Side-chain replacements in a nanobody modelled against an RdgB/HAM1 pyrophosphatase

Target, a non-canonical purine NTP pyrophosphatase (RdgB/HAM1 family) from the Microgenomates group: MRKVLFGTTNLNKVKEASEILGVDVGSVNFEIDEVQSLDPVIVATKKSRAYFEKTKRAVFVEDVSLSFDQLNGLPGTYINDFAKAIGNQGLIKCIGKNGARGAEAKVTIVYKDKAIEKIFVGRVKGIIAKKEKGSNGFGWDSIFIPEGSKKTFAQMSLTEKNKYSMRAIAFKKFHNWLKKK

Starting nanobody (VHH): QVKLEESGGGLVQAGGSLRLSCAASERSFSRYDVAWFRQAPGAEREFVAVIRASDGSTYYADSVKGRFTISRDNAKVTVYLQMNNLKREDTAVYFCAVLKKYASGGDVKSRLYWGQGTQVTVSS

Residues are numbered sequentially along each chain, not by an antibody scheme. The starting nanobody's framework and CDR2 covered a largely hydrophobic target surface, comprising loop residues L71 and L74 and helical residues F82, A85, I86 and C94. CDR3 lay across target Y78 and reached more polar ground around K13, E34, Q36 and D81. All structures and binding outcomes reported here were computed, and none was measured. Each candidate was made from, and compared with, the parent sequence, meaning the best design up to that point. Replacements always refer to the nanobody.

Candidate 1. Y32->W in CDR1 with L112->M in CDR3 was predicted to be neutral, and the parent sequence was retained. Y32 had rested against target Q36, which the tryptophan only grazed. M112 kept the leucine's contact with target D81 and also reached A85. A small loss and a small gain may have cancelled, or neither may have mattered.

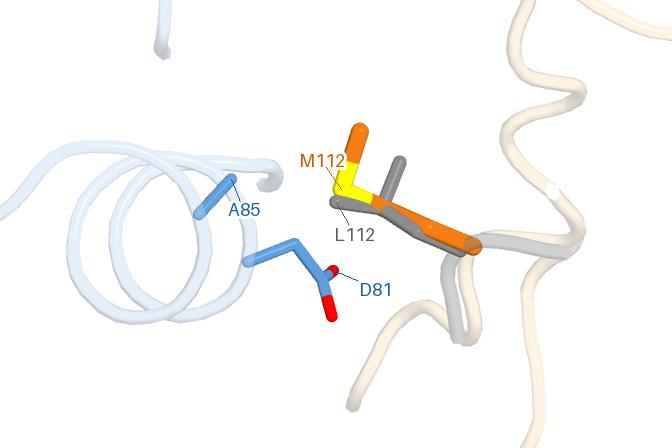
L112->M beside target D81 and A85, with the old side chain in gray, the new one in orange and target residues in blue. Dashes in these pictures mark polar contacts in a single prediction; the text follows the consensus of the predictions, so the two can differ.

Candidate 2. With Y59->T in CDR2, computed binding went up, and this became the parent sequence. The tyrosine had lain against target L71, N72 and L74, whereas threonine touched just the leucines. Framework D62 gained a backbone hydrogen bond with target C94. The smaller side chain may have let this edge of the nanobody settle closer while preserving the hydrophobic contact.

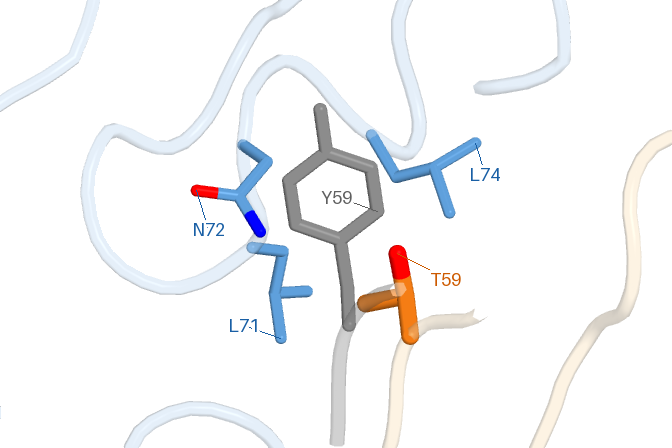
Y59->T with target L71, N72 and L74.

Candidate 3. R52->T in CDR2 and S110->K in CDR3 were together predicted to diminish binding and were not kept. R52 had leaned on target L38, which the shorter threonine hardly reached. S110 had touched target Y78 and hydrogen-bonded to D81, but lysine found no lasting partner despite its complementary charge. Nanobody D62 also lost its bond to target C94. Either replacement could account for the result.

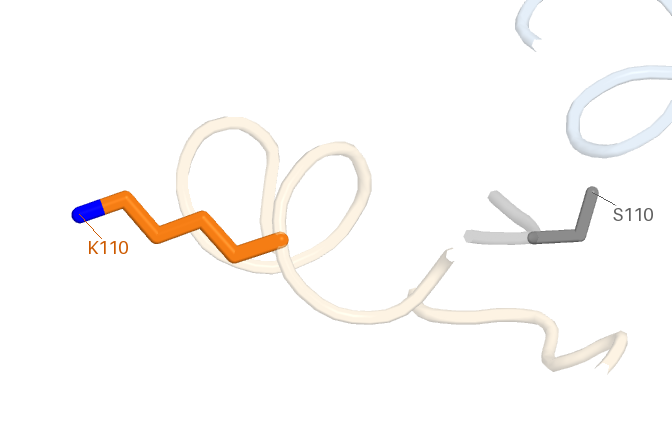
S110->K, with the old binder superposed on the new pose and no target residue near enough to draw.

Candidate 4. Combining L99->G and Y102->L in CDR3 gave a large predicted loss, and the pair was discarded. L99 had been seated against target Y78 and F82, while Y102 only brushed E34 and V35. The candidate could not be placed reliably on the target. Removing the leucine's hydrophobic contact and making the loop more flexible is the likelier cause, although the replacements were not separated.

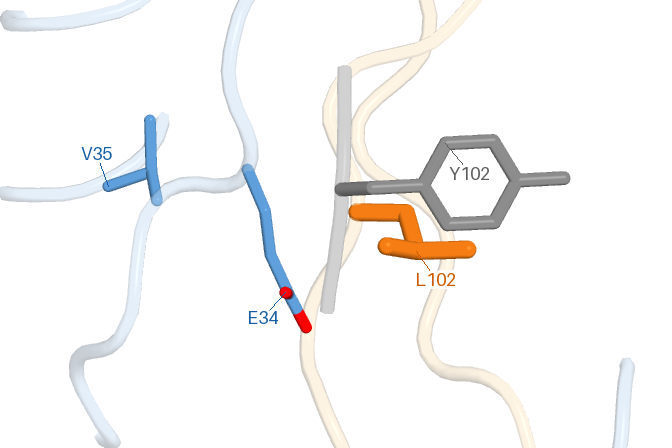
Y102->L with target E34 and V35.

Candidate 5. L99->R alone made the modelled interaction much weaker, so leucine stayed. Arginine still touched target Y78, formed a salt bridge with D81 and hydrogen-bonded to the T77 backbone. However, the contact with target F82 disappeared, as did those of nanobody D62 with target C94 and G96. New polar bonds apparently could not compensate for putting a charge where a hydrophobic side chain had met aromatic rings.

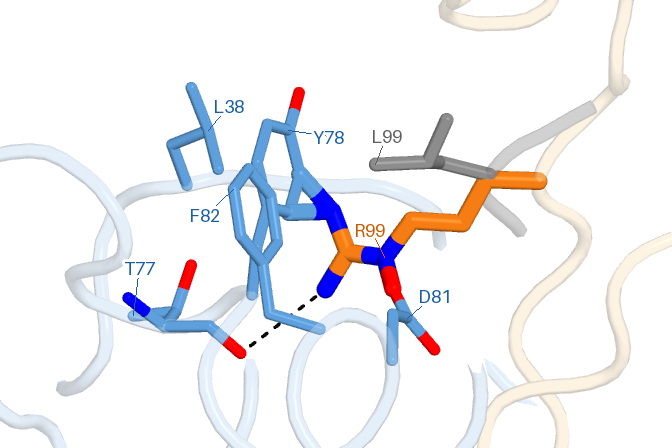
L99->R with target L38, T77, Y78, D81 and F82.

Candidate 6. The CDR3 pair K100->E and L112->Y was predicted to be strongly deleterious and was dropped. K100 had formed a salt bridge with target E34, and L112 had contacted target D81. No dependable binding arrangement emerged for the candidate. Charge reversal next to E34 plausibly turned attraction into repulsion, but a contribution from the tyrosine cannot be excluded.

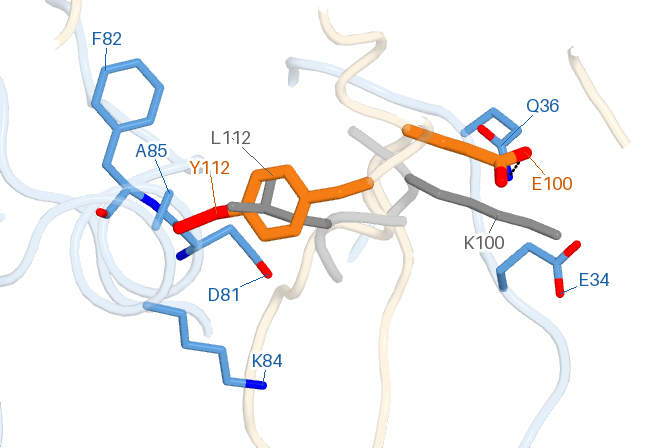
L112->Y and K100->E with target E34, Q36, D81, F82, K84 and A85.

Candidate 7. Computed binding went down with L112->D, leaving the parent sequence unchanged. Unlike leucine, aspartate held no consistent contact with the target, as might be expected of a short acidic side chain near target D81. Nanobody K101 lost its contact with target Y78 and nanobody D62 its bond to target C94, although new hydrogen bonds appeared elsewhere.

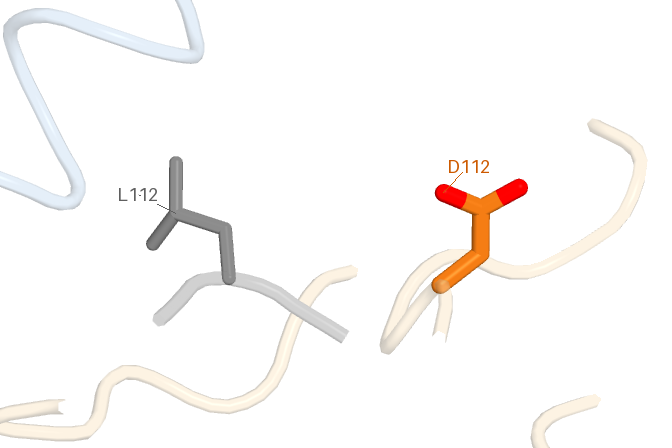
L112->D, with the old binder overlaid on the new pose and no target residue within drawing range.

Candidate 8. D107->G in CDR3 left computed binding essentially unchanged and was not adopted. The aspartate had a hydrogen bond to target T8 and a salt bridge with K13, but also sat near the like-charged target E62. Glycine kept a backbone bond to target K47 and added one with G7. Relief of repulsion may have offset the lost attractions. The bond from nanobody D62 to target C94 vanished here too, suggesting that it was not decisive by itself.

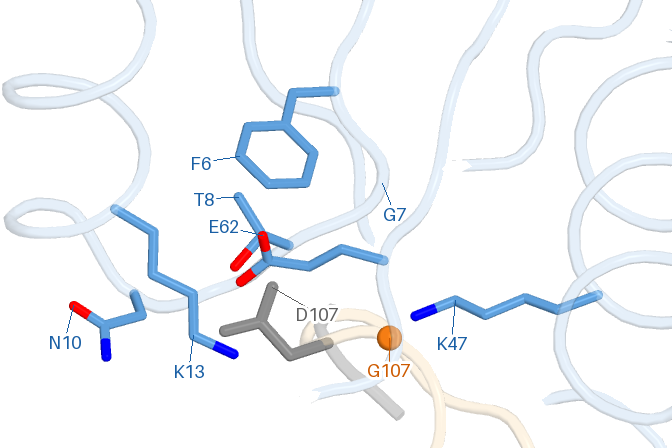
D107->G with target G7, T8, K13, K47 and E62 among the residues shown.

Candidate 9. The reversion T59->Y, together with K101->R in CDR3, produced a predicted loss and was set aside. Y59 touched target L71 and L74 as threonine had. R101 kept the lysine's contacts with target T77 and Y78 and gained salt bridges with E34 and D63, but gave up V43 and a backbone bond with V35. Since tyrosine had already compared unfavorably with threonine at position 59, the reversion may explain the decline.

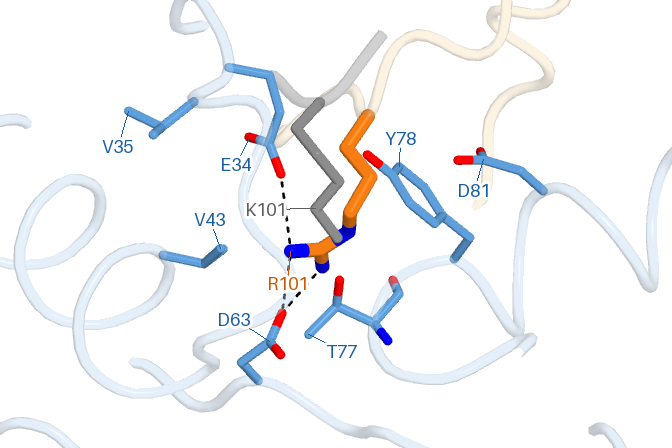
K101->R with target E34, V35, V43, D63, T77, Y78 and D81.

Candidate 10. K101->L and L112->F in CDR3 were predicted to boost binding, and both entered the parent sequence. Leucine traded the lysine's hydrogen bonds for close contact with target S37, L38, T77 and Y78. Where L112 had reached only target D81, phenylalanine also met Y78, F82 and A85. Both changes put nonpolar surface around target Y78, a plausible source of the gain, though their shares are unknown.

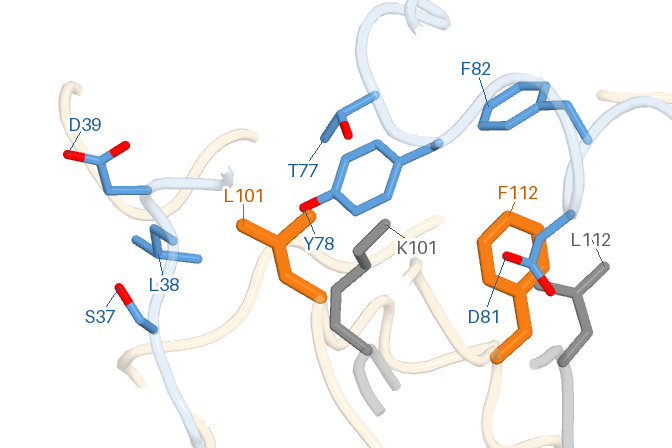
K101->L and L112->F with target S37, L38, D39, T77, Y78, D81 and F82.

Candidate 11. With V50->D in CDR2 and G105->Q in CDR3, computed binding fell sharply, and neither was retained. V50 had sat against target L74, while G105 had only skimmed E31 and I32. The model found no convincing placement for this candidate. Burying a carboxylate against leucine would be costly, although the glutamine may also have crowded the loop.

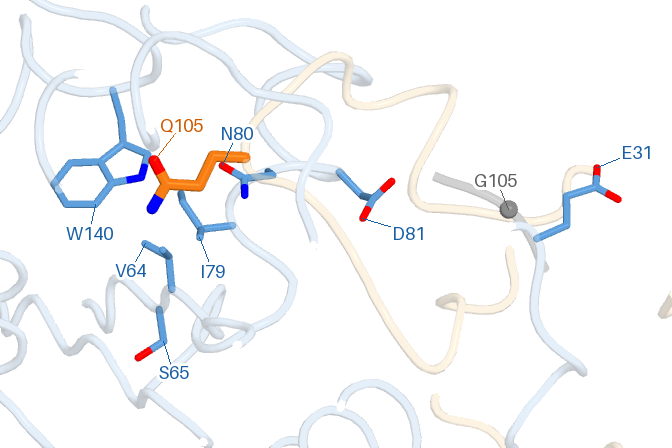
G105->Q, with the variant superposed on the earlier design's pose, alongside target residues including E31, N80, D81 and W140.

Candidate 12. V50->Y in CDR2 with V108->T in CDR3 made the modelled interaction stronger and became the parent sequence. Tyrosine kept the valine's contact with target L74 and extended to F82, probably filling that hydrophobic surface better. Position 108 left target V43 and lay only loosely near K84. The nanobody also changed position. Its R45 and K100 gained hydrogen bonds to target A85 and Q36, respectively, while its Y32, D33 and F37 lost contacts with target Q36, Y78 and F82. The gain may belong to this rearrangement as much as to either side chain.

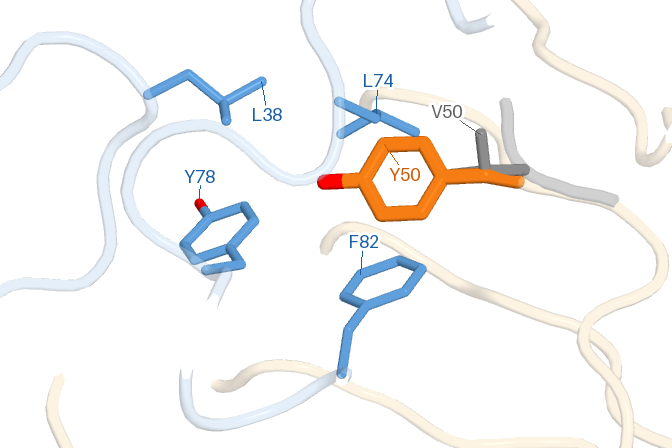
V50->Y with target L38, L74, Y78 and F82.

Candidate 13. L101->I and G105->K in CDR3 were predicted to make little difference and were not carried forward. In the repositioned parent sequence, L101 bonded to target Q36 backbone to backbone, an interaction that isoleucine preserved. K105 added a backbone bond with target I32 and contact with E34, while nanobody A103 slipped off target Q36. These changes may have balanced out.

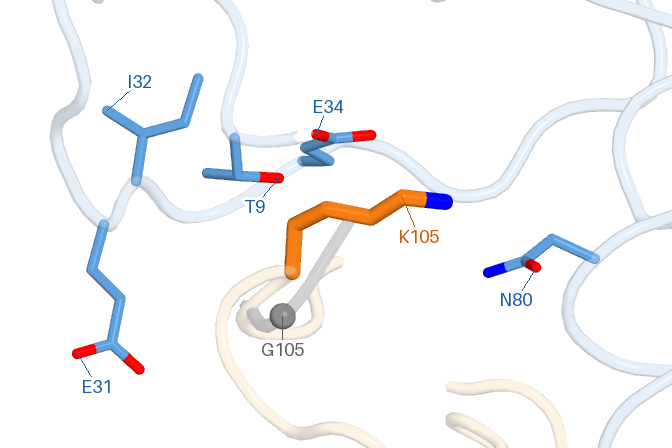
G105->K with target T9, E31, I32, E34 and N80.

Candidate 14. A103->S with S110->G, both in CDR3, was predicted to be deleterious and was rejected. A103 had made a backbone bond with target E34 and touched Q36, but serine merely grazed target D33. Glycine lost the contact of S110 with target K84. The nanobody moved, and its K100, L101 and R111 all lost hydrogen bonds to target Q36. These small residues may help hold CDR3 in register.

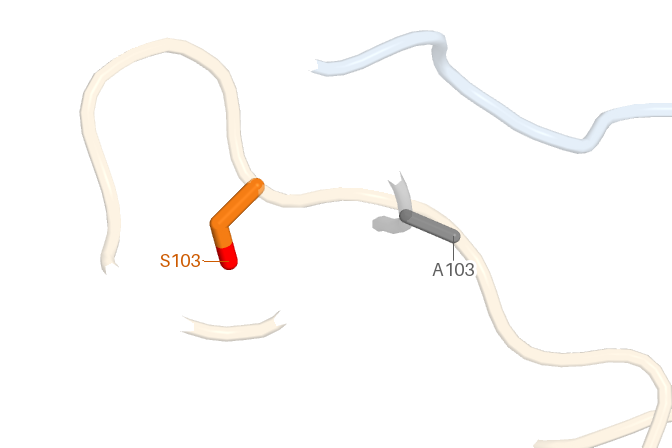
A103->S, with the old binder laid over the new pose and no target residue close enough to show.

Candidate 15. After R111->F in CDR3, the modelled interaction got weaker, so arginine remained. R111 had formed salt bridges with target E34 and D81 and a hydrogen bond to Q36. Phenylalanine, which can offer none of these, stayed only marginally in touch with D81. Nanobody K100 and L101 also lost their backbone bonds to target Q36, suggesting that the arginine supported the neighboring loop.

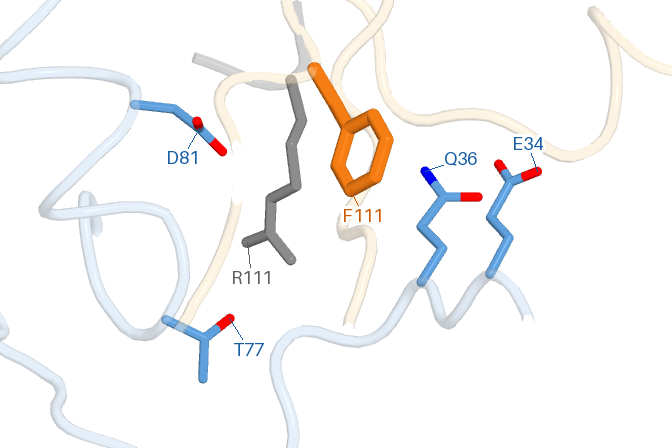
R111->F with target E34, Q36, T77 and D81.

Candidate 16. Y102->E and S104->E in CDR3 brought a predicted loss and were not kept. Y102 had rested on target V35, whereas E102 lay close to the like-charged E34. Position 104 exchanged contact with target E31 for a backbone bond to target K47. The nanobody shifted and regained some earlier contacts, but CDR3 lost its backbone bonds to target E34 and Q36. Repulsion from this acidic loop is a reasonable explanation.

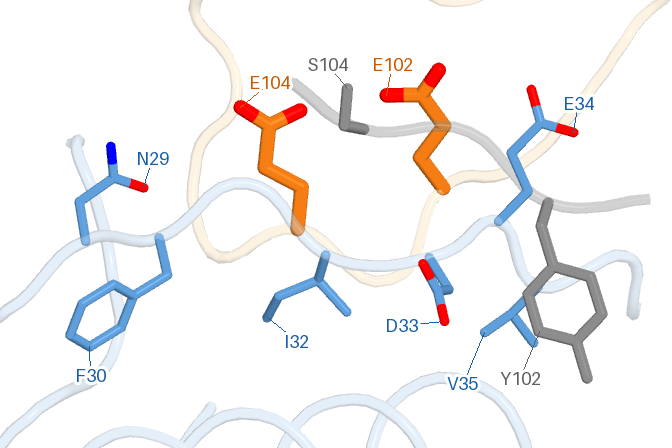
Y102->E and S104->E, with the old binder superposed on the new pose, beside target N29, F30, I32, D33, E34 and V35.

The best design overall was candidate 12, carrying V50->Y, Y59->T, K101->L, V108->T and L112->F. Its predicted binding was far stronger than that of the starting nanobody, and its interface was modelled with confidence.

Final sequence: QVKLEESGGGLVQAGGSLRLSCAASERSFSRYDVAWFRQAPGAEREFVAYIRASDGSTTYADSVKGRFTISRDNAKVTVYLQMNNLKREDTAVYFCAVLKLYASGGDTKSRFYWGQGTQVTVSS

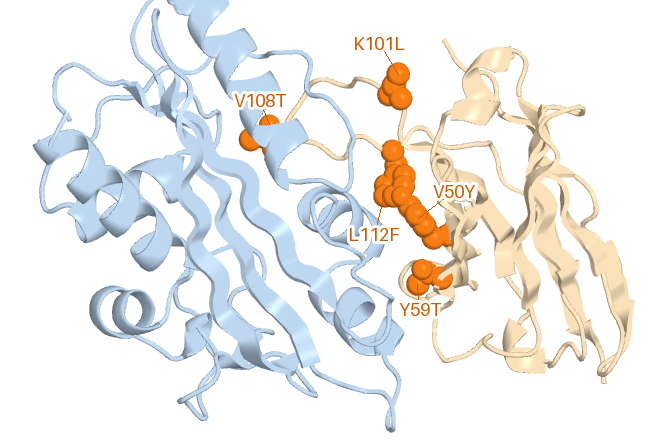
The final complex, with the target in pale blue, the nanobody in pale orange and side chains that differ from the start as orange spheres.

The predictions favor a binder that covers the hydrophobic surface formed by target L71, L74, Y78, F82, A85, I86 and C94. Nanobody framework residues F37, F47 and W114 supplied part of this cover. The rest came from leucine at 99, a compact threonine at 59 and aromatic side chains at 50 and 112, although each aromatic was adopted as part of a pair. On the polar side, the predictions favor arginine at 111 between target E34 and D81, and a CDR3 whose backbone at 100, 101 and 103 bonds to target Q36 and E34. Leucine or isoleucine suited position 101, and the small A103 and S110 appear worth keeping.

The clearest predicted penalties came from arginine at 99, aspartate at 112 and phenylalanine at 111, each tested alone. Paired replacements also argue, less directly, against acidic side chains at 50, 100, 102 and 104, which face either hydrophobic surface or the target's own carboxylates. Added salt bridges did not ensure a predicted gain, particularly when hydrophobic contact was given up in exchange.